Side-chain changes in a minibinder against a Chloroflexota nucleotidyltransferase domain

The starting design was a 64-residue minibinder with an N-terminal helix and three strands, and it could not be placed reliably on its target, a nucleotidyltransferase domain-containing protein from Chloroflexota. All structures and binding outcomes described here came from computation, with none measured by experiment.

Target sequence: MRGRRVENAPEGNRLLERQTLLEQELRRVVEALRGSGTQLIVLFGSAARGEIAPWSDLDIIVVLDSELSFIKRLGWLYERIQPRVGLDLLAYTPQEFEAIRQRPFIRQAMEEGKVLYEARSNP

Starting binder sequence: MKEEIAKKVLEGLKETFPDVDFEVESVELDEDGNALLKVYSKSKDPKYGNRGMILFIPKKDLQQ

The two are predicted to dock like this:
């Protein structure tokens, strides 16, 4: 005799736990970057579309002030965040972002993306 | 000119990420002399995932 909770399978809990883990990672990224001249953080790609799998990478665009060159800026950010899941970072200064925002790749990323953080107007 | 930009960018990438292999797919210049590059990276280190990247390099960083 069986069947008292077979339909209430734990698979739903594992998917919820996976989504919670990813949301916690995104929060860690935002908190690591908040208040350091960061103006915008956008999640894009499969995670922004809700297509979450156990091995999914997170794709993030960051717009922030930086005196480092583009490449060294990425190295610094990766060390600061120390991601626990696969993380693709694209980090631009505000000037760089304005120069590229019309490019097809960036336009699509912003259209599908979810804003995780946006600074208020400059004082 | 584009070949020289790709070479400089690859040198900077290797200096910053010595354990990662990079390949430049394309280089475009805008009207102000800034470079937009498509770059692919490969790494055996799982924390560096599989990446296609779009880099924006201001003109000033190309000249140092």

Each variant was made from, and compared with, the best design so far, called the working design. Every changed residue belonged to the binder.

The first variant changed Phe17 to Tyr and was predicted to bind more weakly than the starting design. The change added a hydroxyl to an aromatic ring in the loop just after the helix. Burying a hydroxyl without a partner is costly, but neither design had a dependable pose in which to check that explanation.

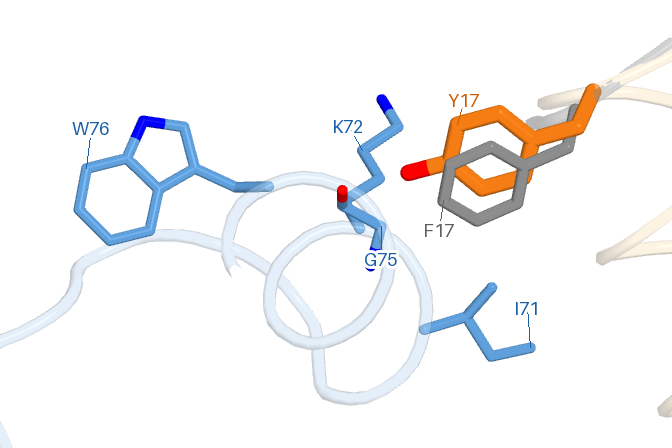
Phe17 to Tyr, with the old binder laid onto the new pose, showing the old side chain in gray, the new one in orange and target Ile71, Lys72, Gly75 and Trp76 in blue. Only one of the repeated predictions is pictured each time, with dashes for its possible hydrogen bonds; the text goes by what most predictions agree on, which may be fewer bonds.

The next variant combined Phe17 to Met, Glu28 to Trp, Leu55 to Ala and Phe56 to Leu, and it scored below the working design. It removed the loop's aromatic ring, put a bulky one on the first strand and shrank two hydrophobic side chains on the third. Its placement stayed uncertain, and no single change could be blamed.

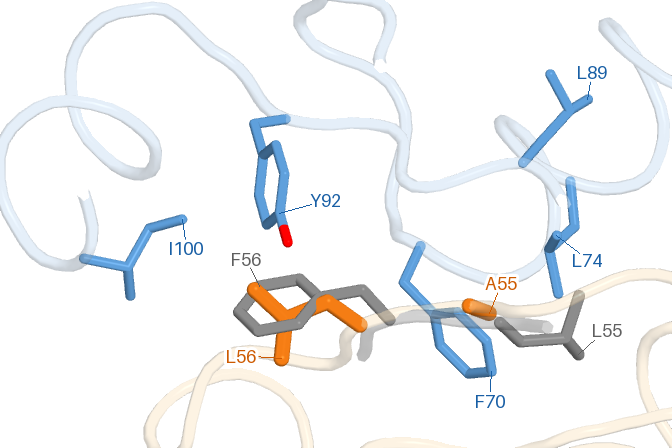
Phe56 to Leu and Leu55 to Ala, with the old binder laid onto the new pose and target Phe70, Leu74, Leu89, Tyr92 and Ile100 drawn.

Changing Glu28 to Lys gave a variant that underperformed in silico. This reversed a charge on the first strand, but there were no reliable contacts to explain the loss.

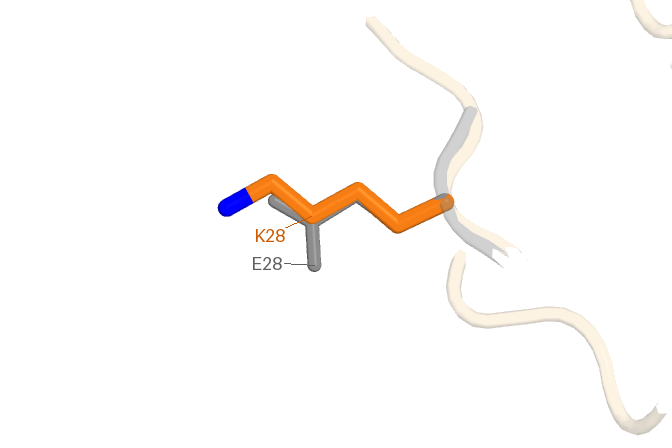
Glu28 to Lys, with the old binder laid onto the new pose and no target residue near enough to draw.

With Leu36 changed to Ile, the design scored about level with the working design. This second-strand side chain kept its size and hydrophobic character while its branch moved closer to the backbone. The variant could be placed on the target, with Ile36 resting against target Arg103, but that brought no clear advantage and Leu36 stayed.

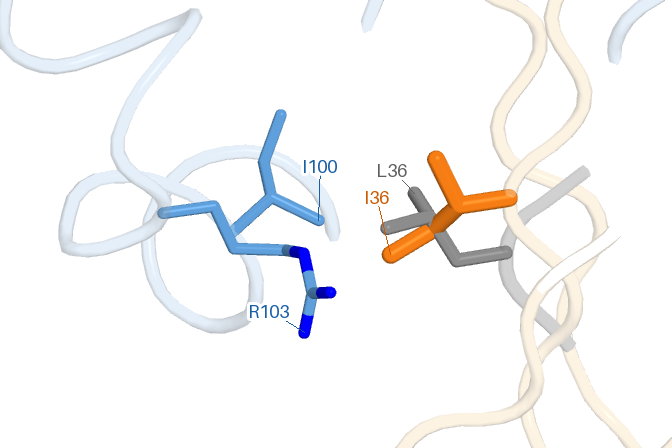
Leu36 to Ile, shown with target Ile100 and Arg103.

A variant changing Thr16 to Lys was predicted to bind more weakly. A short, branched residue at the end of the helix became long and positively charged, and no trustworthy pose emerged to show what it faced.

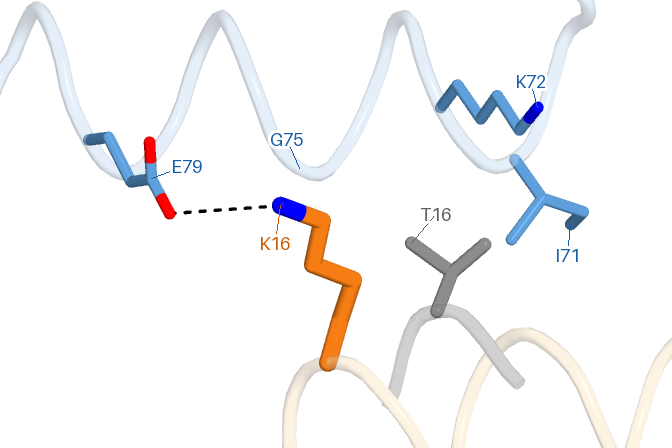
Thr16 to Lys, shown with target Ile71, Lys72, Gly75 and Glu79.

Changing Met53 to Gln left predicted binding essentially unchanged. A polar amide replaced a hydrophobic side chain of similar length on the third strand. The binder's position remained unresolved, and the change was not kept.

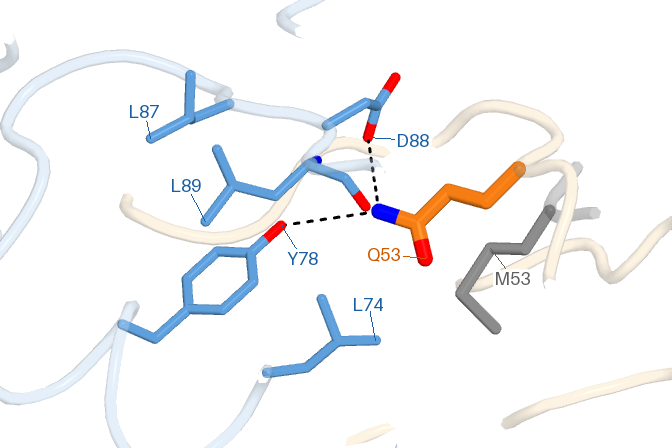
Met53 to Gln, shown with target Leu74, Tyr78, Leu87, Asp88 and Leu89.

Thr16 to Gln scored below the working design, again without a settled pose. Glutamine is neutral, so positive charge could not account for both losses at this helix position. A preference for the more compact threonine would fit both, although that was only an inference.

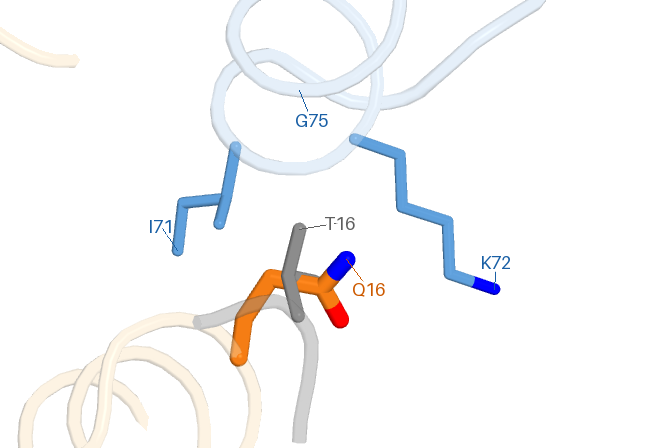
Thr16 to Gln, shown with target Ile71, Lys72 and Gly75.

Together, Thr16 to Lys, Lys47 to Glu, Pro58 to Glu and Asp61 to Leu underperformed in silico. Each altered a charge, one in the helix and three in loops, and no interface could be assigned. Lys16 had already been unfavorable alone, but the share of each change in this loss was unknown.

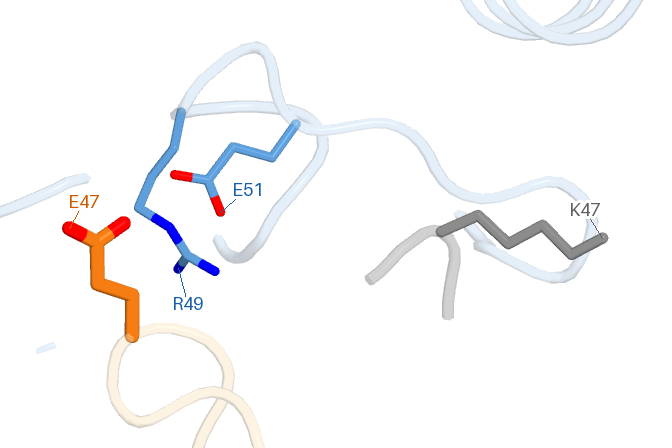
Lys47 to Glu, with the old binder laid onto the new pose and target Arg49 and Glu51 drawn.

Glu28 to Trp, now made alone, was predicted to bind more weakly. The large aromatic group did not give the binder a definite site. Since lysine had also lost ground here, the acidic group may have been useful, though no contact showed how.

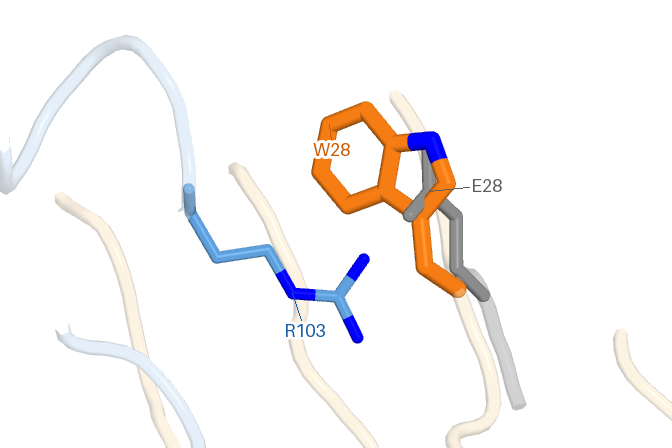
Glu28 to Trp, shown with target Arg103.

The variant with Leu36 changed to Tyr performed about the same in silico as the working design and was set aside. The second strand appeared to tolerate a larger, partly polar ring, but the pose remained in doubt.

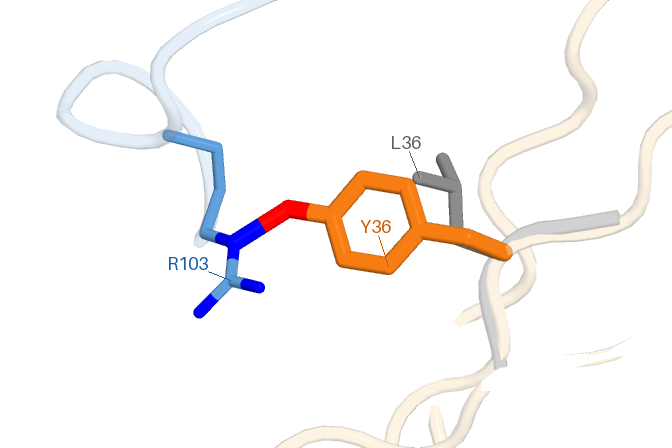
Leu36 to Tyr, with the old binder laid onto the new pose and target Arg103 drawn.

On its own, Lys47 to Glu scored below the working design. Reversing this loop charge was therefore unfavorable even without the three changes that had accompanied it earlier. With the binder still unplaced, the cost could not be tied to a target residue.

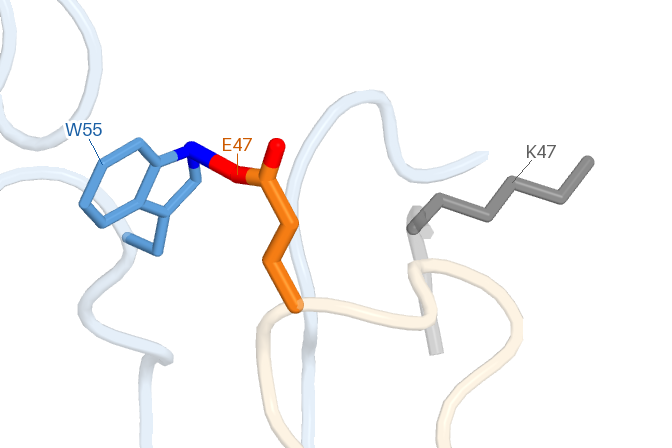
Lys47 to Glu, with the old binder laid onto the new pose and target Trp55 drawn.

A variant carrying Arg51 to Glu, Met53 to Ile, Phe56 to Tyr and Pro58 to Ala underperformed in silico. Along the third strand it reversed a charge, introduced a branched side chain and added a hydroxyl, and in the following loop it removed a rigid proline. It had no dependable pose, and the four effects could not be separated.

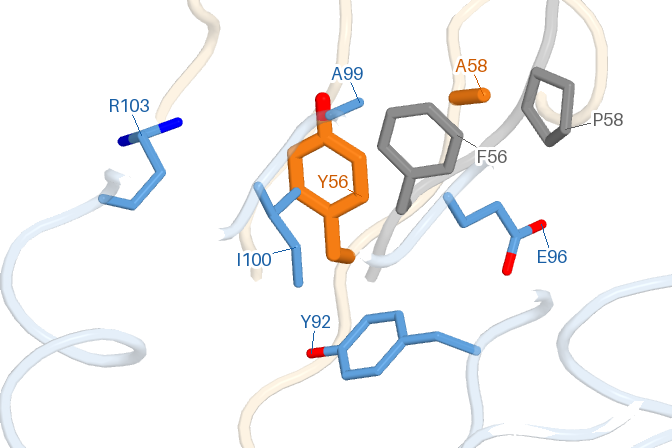
Phe56 to Tyr and Pro58 to Ala, shown with target Tyr92, Glu96, Ala99, Ile100 and Arg103.

Changing Val9 to Trp weakened predicted binding. Tryptophan is far larger than valine and might have crowded the packing around the helix, but no firm contacts were available to support that reading.

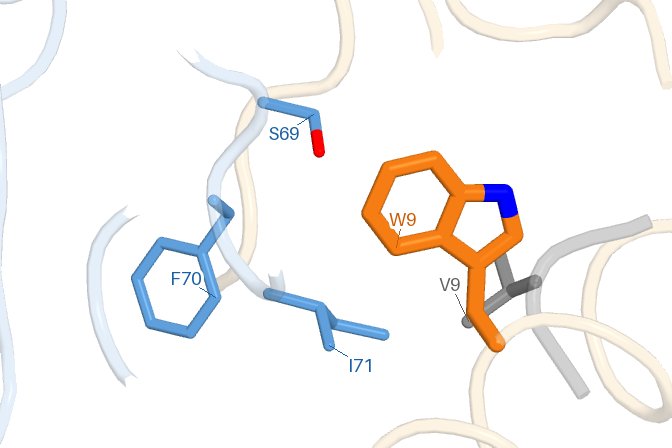
Val9 to Trp, shown with target Ser69, Phe70 and Ile71.

Leu13 to Ile scored below the working design. Isoleucine branches next to the backbone and generally suits a helix less well than leucine, which may have mattered here. The binder's placement was too uncertain to offer an explanation at the interface.

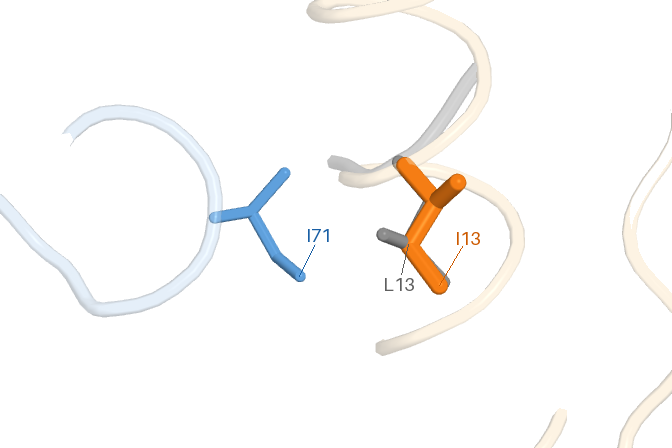
Leu13 to Ile, shown with target Ile71.

With Gly12 changed to Ser, the binder was predicted to bind more tightly. It now took a definite position, with Ser12 lying against Ile71 on a target helix. Glycine has no side chain and leaves a helix flexible, so serine may have both steadied the binder's helix and supplied a small surface for the isoleucine to rest on. This variant became the working design.

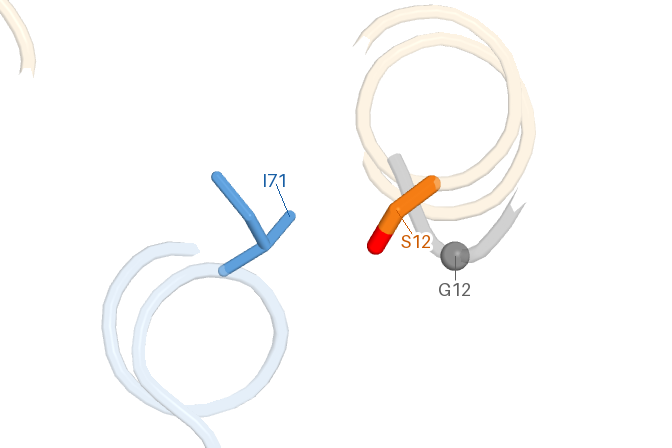
Gly12 to Ser, shown with target Ile71.

Lys47 to Tyr underperformed the new working design in silico. The loop lysine had leaned on target Pro83, whereas with tyrosine the binder could no longer be placed reliably. Glutamate had also been unfavorable here, suggesting that the position benefited from lysine's positive charge, its long flexible chain, or both.

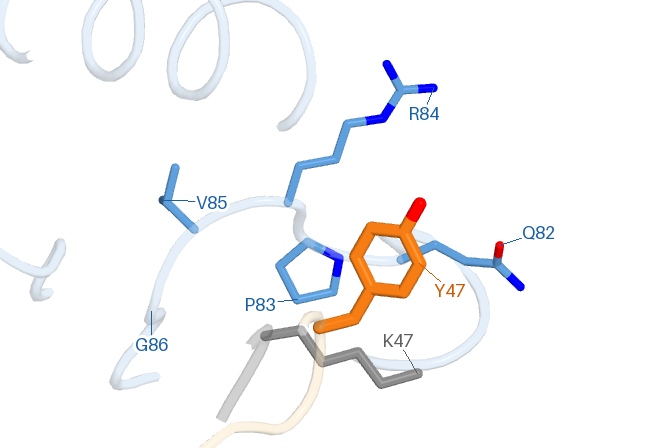
Lys47 to Tyr, shown with target Gln82, Pro83, Arg84, Val85 and Gly86.

The combination of Glu28 to Gln, Asp30 to Phe, Met53 to Glu and Phe56 to Thr was predicted to bind more weakly. In the working design, Glu28 had no lasting contact with the target, Asp30 formed a salt bridge with target Arg103, and Met53 only grazed target Asp88. Phe56 lay against target Ile100 and Arg103 and made a backbone hydrogen bond to target Tyr92. The variant had no settled pose. Losing the salt bridge, bringing an acid near target Asp88 and removing the aromatic ring were all plausible costs, but none was tested alone.

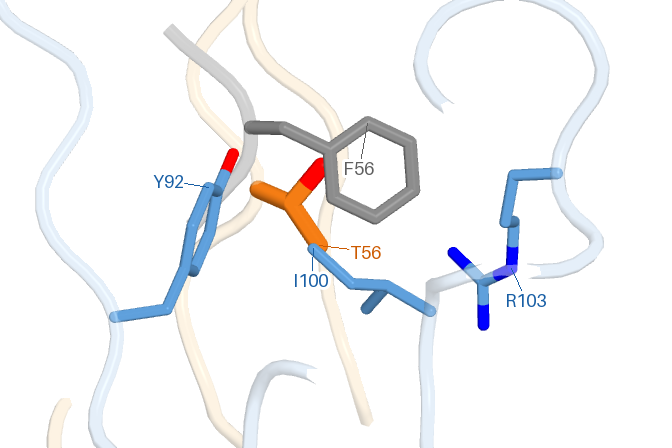
Phe56 to Thr, shown with target Tyr92, Ile100 and Arg103.

Changing Asp61 to Asn gave a variant that scored far above the working design. The loop aspartate had touched target Ser69 and Phe70 and hydrogen-bonded to the backbone of the latter, but it also sat close to the negative charge of target Glu96. Asparagine, nearly the same in shape but neutral and able to donate hydrogen bonds, stayed against target Phe70 and formed a hydrogen bond with Glu96. Turning a repulsion into a favorable polar contact was the likely source of the gain. Leucine had also removed this charge in an earlier, losing variant, but it could make no such bond and had come with three other changes.

The interface shifted elsewhere too. Binder Glu31 gained a salt bridge with target Arg103, and binder Pro58 settled against target Ile100. Binder Leu55 lost its contact with target Phe70, while binder Lys60 gave up its packing and salt bridge with target Glu96. Asn61 joined Ser12 in the working design.

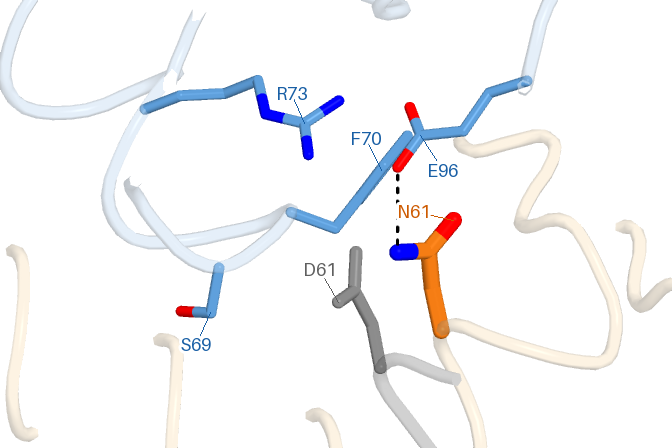
Asp61 to Asn, shown with target Ser69, Phe70, Arg73 and Glu96.

A variant combining Ser41 to Leu, Gly52 to Tyr, Phe56 to Tyr and Lys60 to Gln outperformed the working design in silico. Position 41, on the second strand, had no persistent target contact before or after, and position 52, on the third, merely brushed target Asp88 in both designs. Tyr56 kept the backbone hydrogen bond to target Tyr92 and the packing against target Ile100, Phe105 and Ile106, but no longer rested on Arg103. Gln60 lightly touched target Glu96 and Ala99, where the loop lysine had lacked a steady partner, and Asn61 now also packed against target Glu96. These small differences did not clearly explain the gain, and no one change could take the credit, particularly as Tyr56 had also appeared in a losing combination. All four were kept.

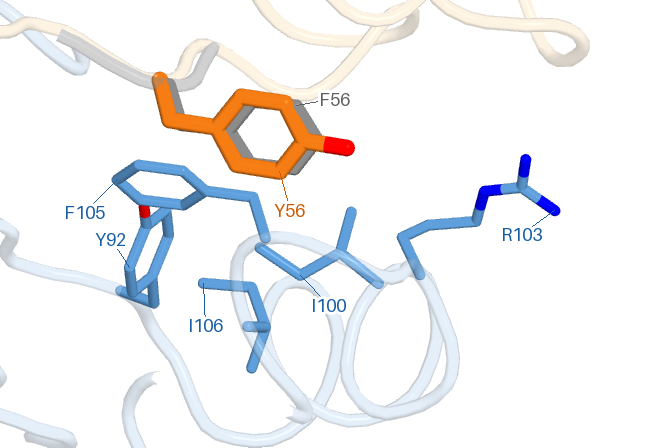
Phe56 to Tyr, shown with target Tyr92, Ile100, Arg103, Phe105 and Ile106.

That variant was the best design overall. It carried Gly12 to Ser, Ser41 to Leu, Gly52 to Tyr, Phe56 to Tyr, Lys60 to Gln and Asp61 to Asn, scored far above the starting design and had a confidently predicted interface.

Final binder sequence: MKEEIAKKVLESLKETFPDVDFEVESVELDEDGNALLKVYLKSKDPKYGNRYMILYIPKQNLQQ

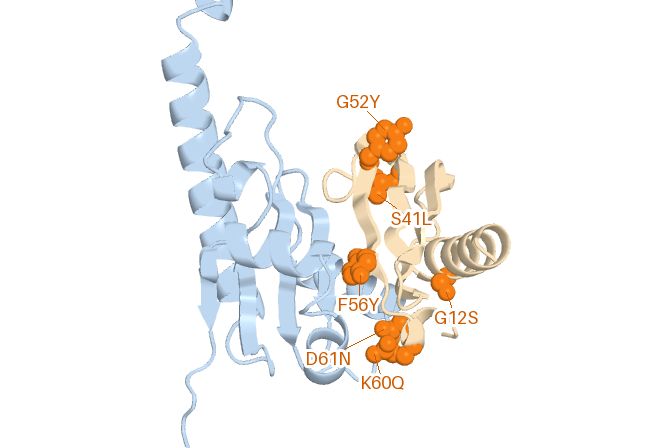
The whole final complex, with the target in pale blue, the binder in pale orange and the side chains that differ from the start as orange spheres.

Taken together, the predictions favored a binder that covered two largely hydrophobic areas of the target. On one, binder Ser12, Leu13 and Thr16 gathered around target Ile71, while binder Phe17 lay across target Leu74, Gly75 and Tyr78, and binder Tyr48 also met Tyr78. Serine was preferred to glycine at 12, with leucine at 13, a compact residue at 16 and a nonpolar ring at 17. On the other, an aromatic residue at 56 covered target Ile100, Phe105 and Ile106, and the more tolerant position 36 also touched Phe105. Binder Ile57 and Pro58 extended this nonpolar contact to target Phe70.

Around those areas, the predictions favored complementary charges and hydrogen bonds. Acidic binder residues at 30, 31 and 32 paired with target Arg103, and binder Glu15 with target Lys72, while binder Lys47 and Arg51 paired with target Glu79 and Asp88, respectively. The clearest single preference was for a neutral amide at 61, beside target Glu96. The choices to avoid were an acid there, glutamate or tyrosine at 47, lysine or tryptophan at 28, tryptophan at 9, isoleucine at 13, long side chains at 16 and tyrosine at 17. Removing the ring at 56 also looked unfavorable, although it was only tried alongside other changes.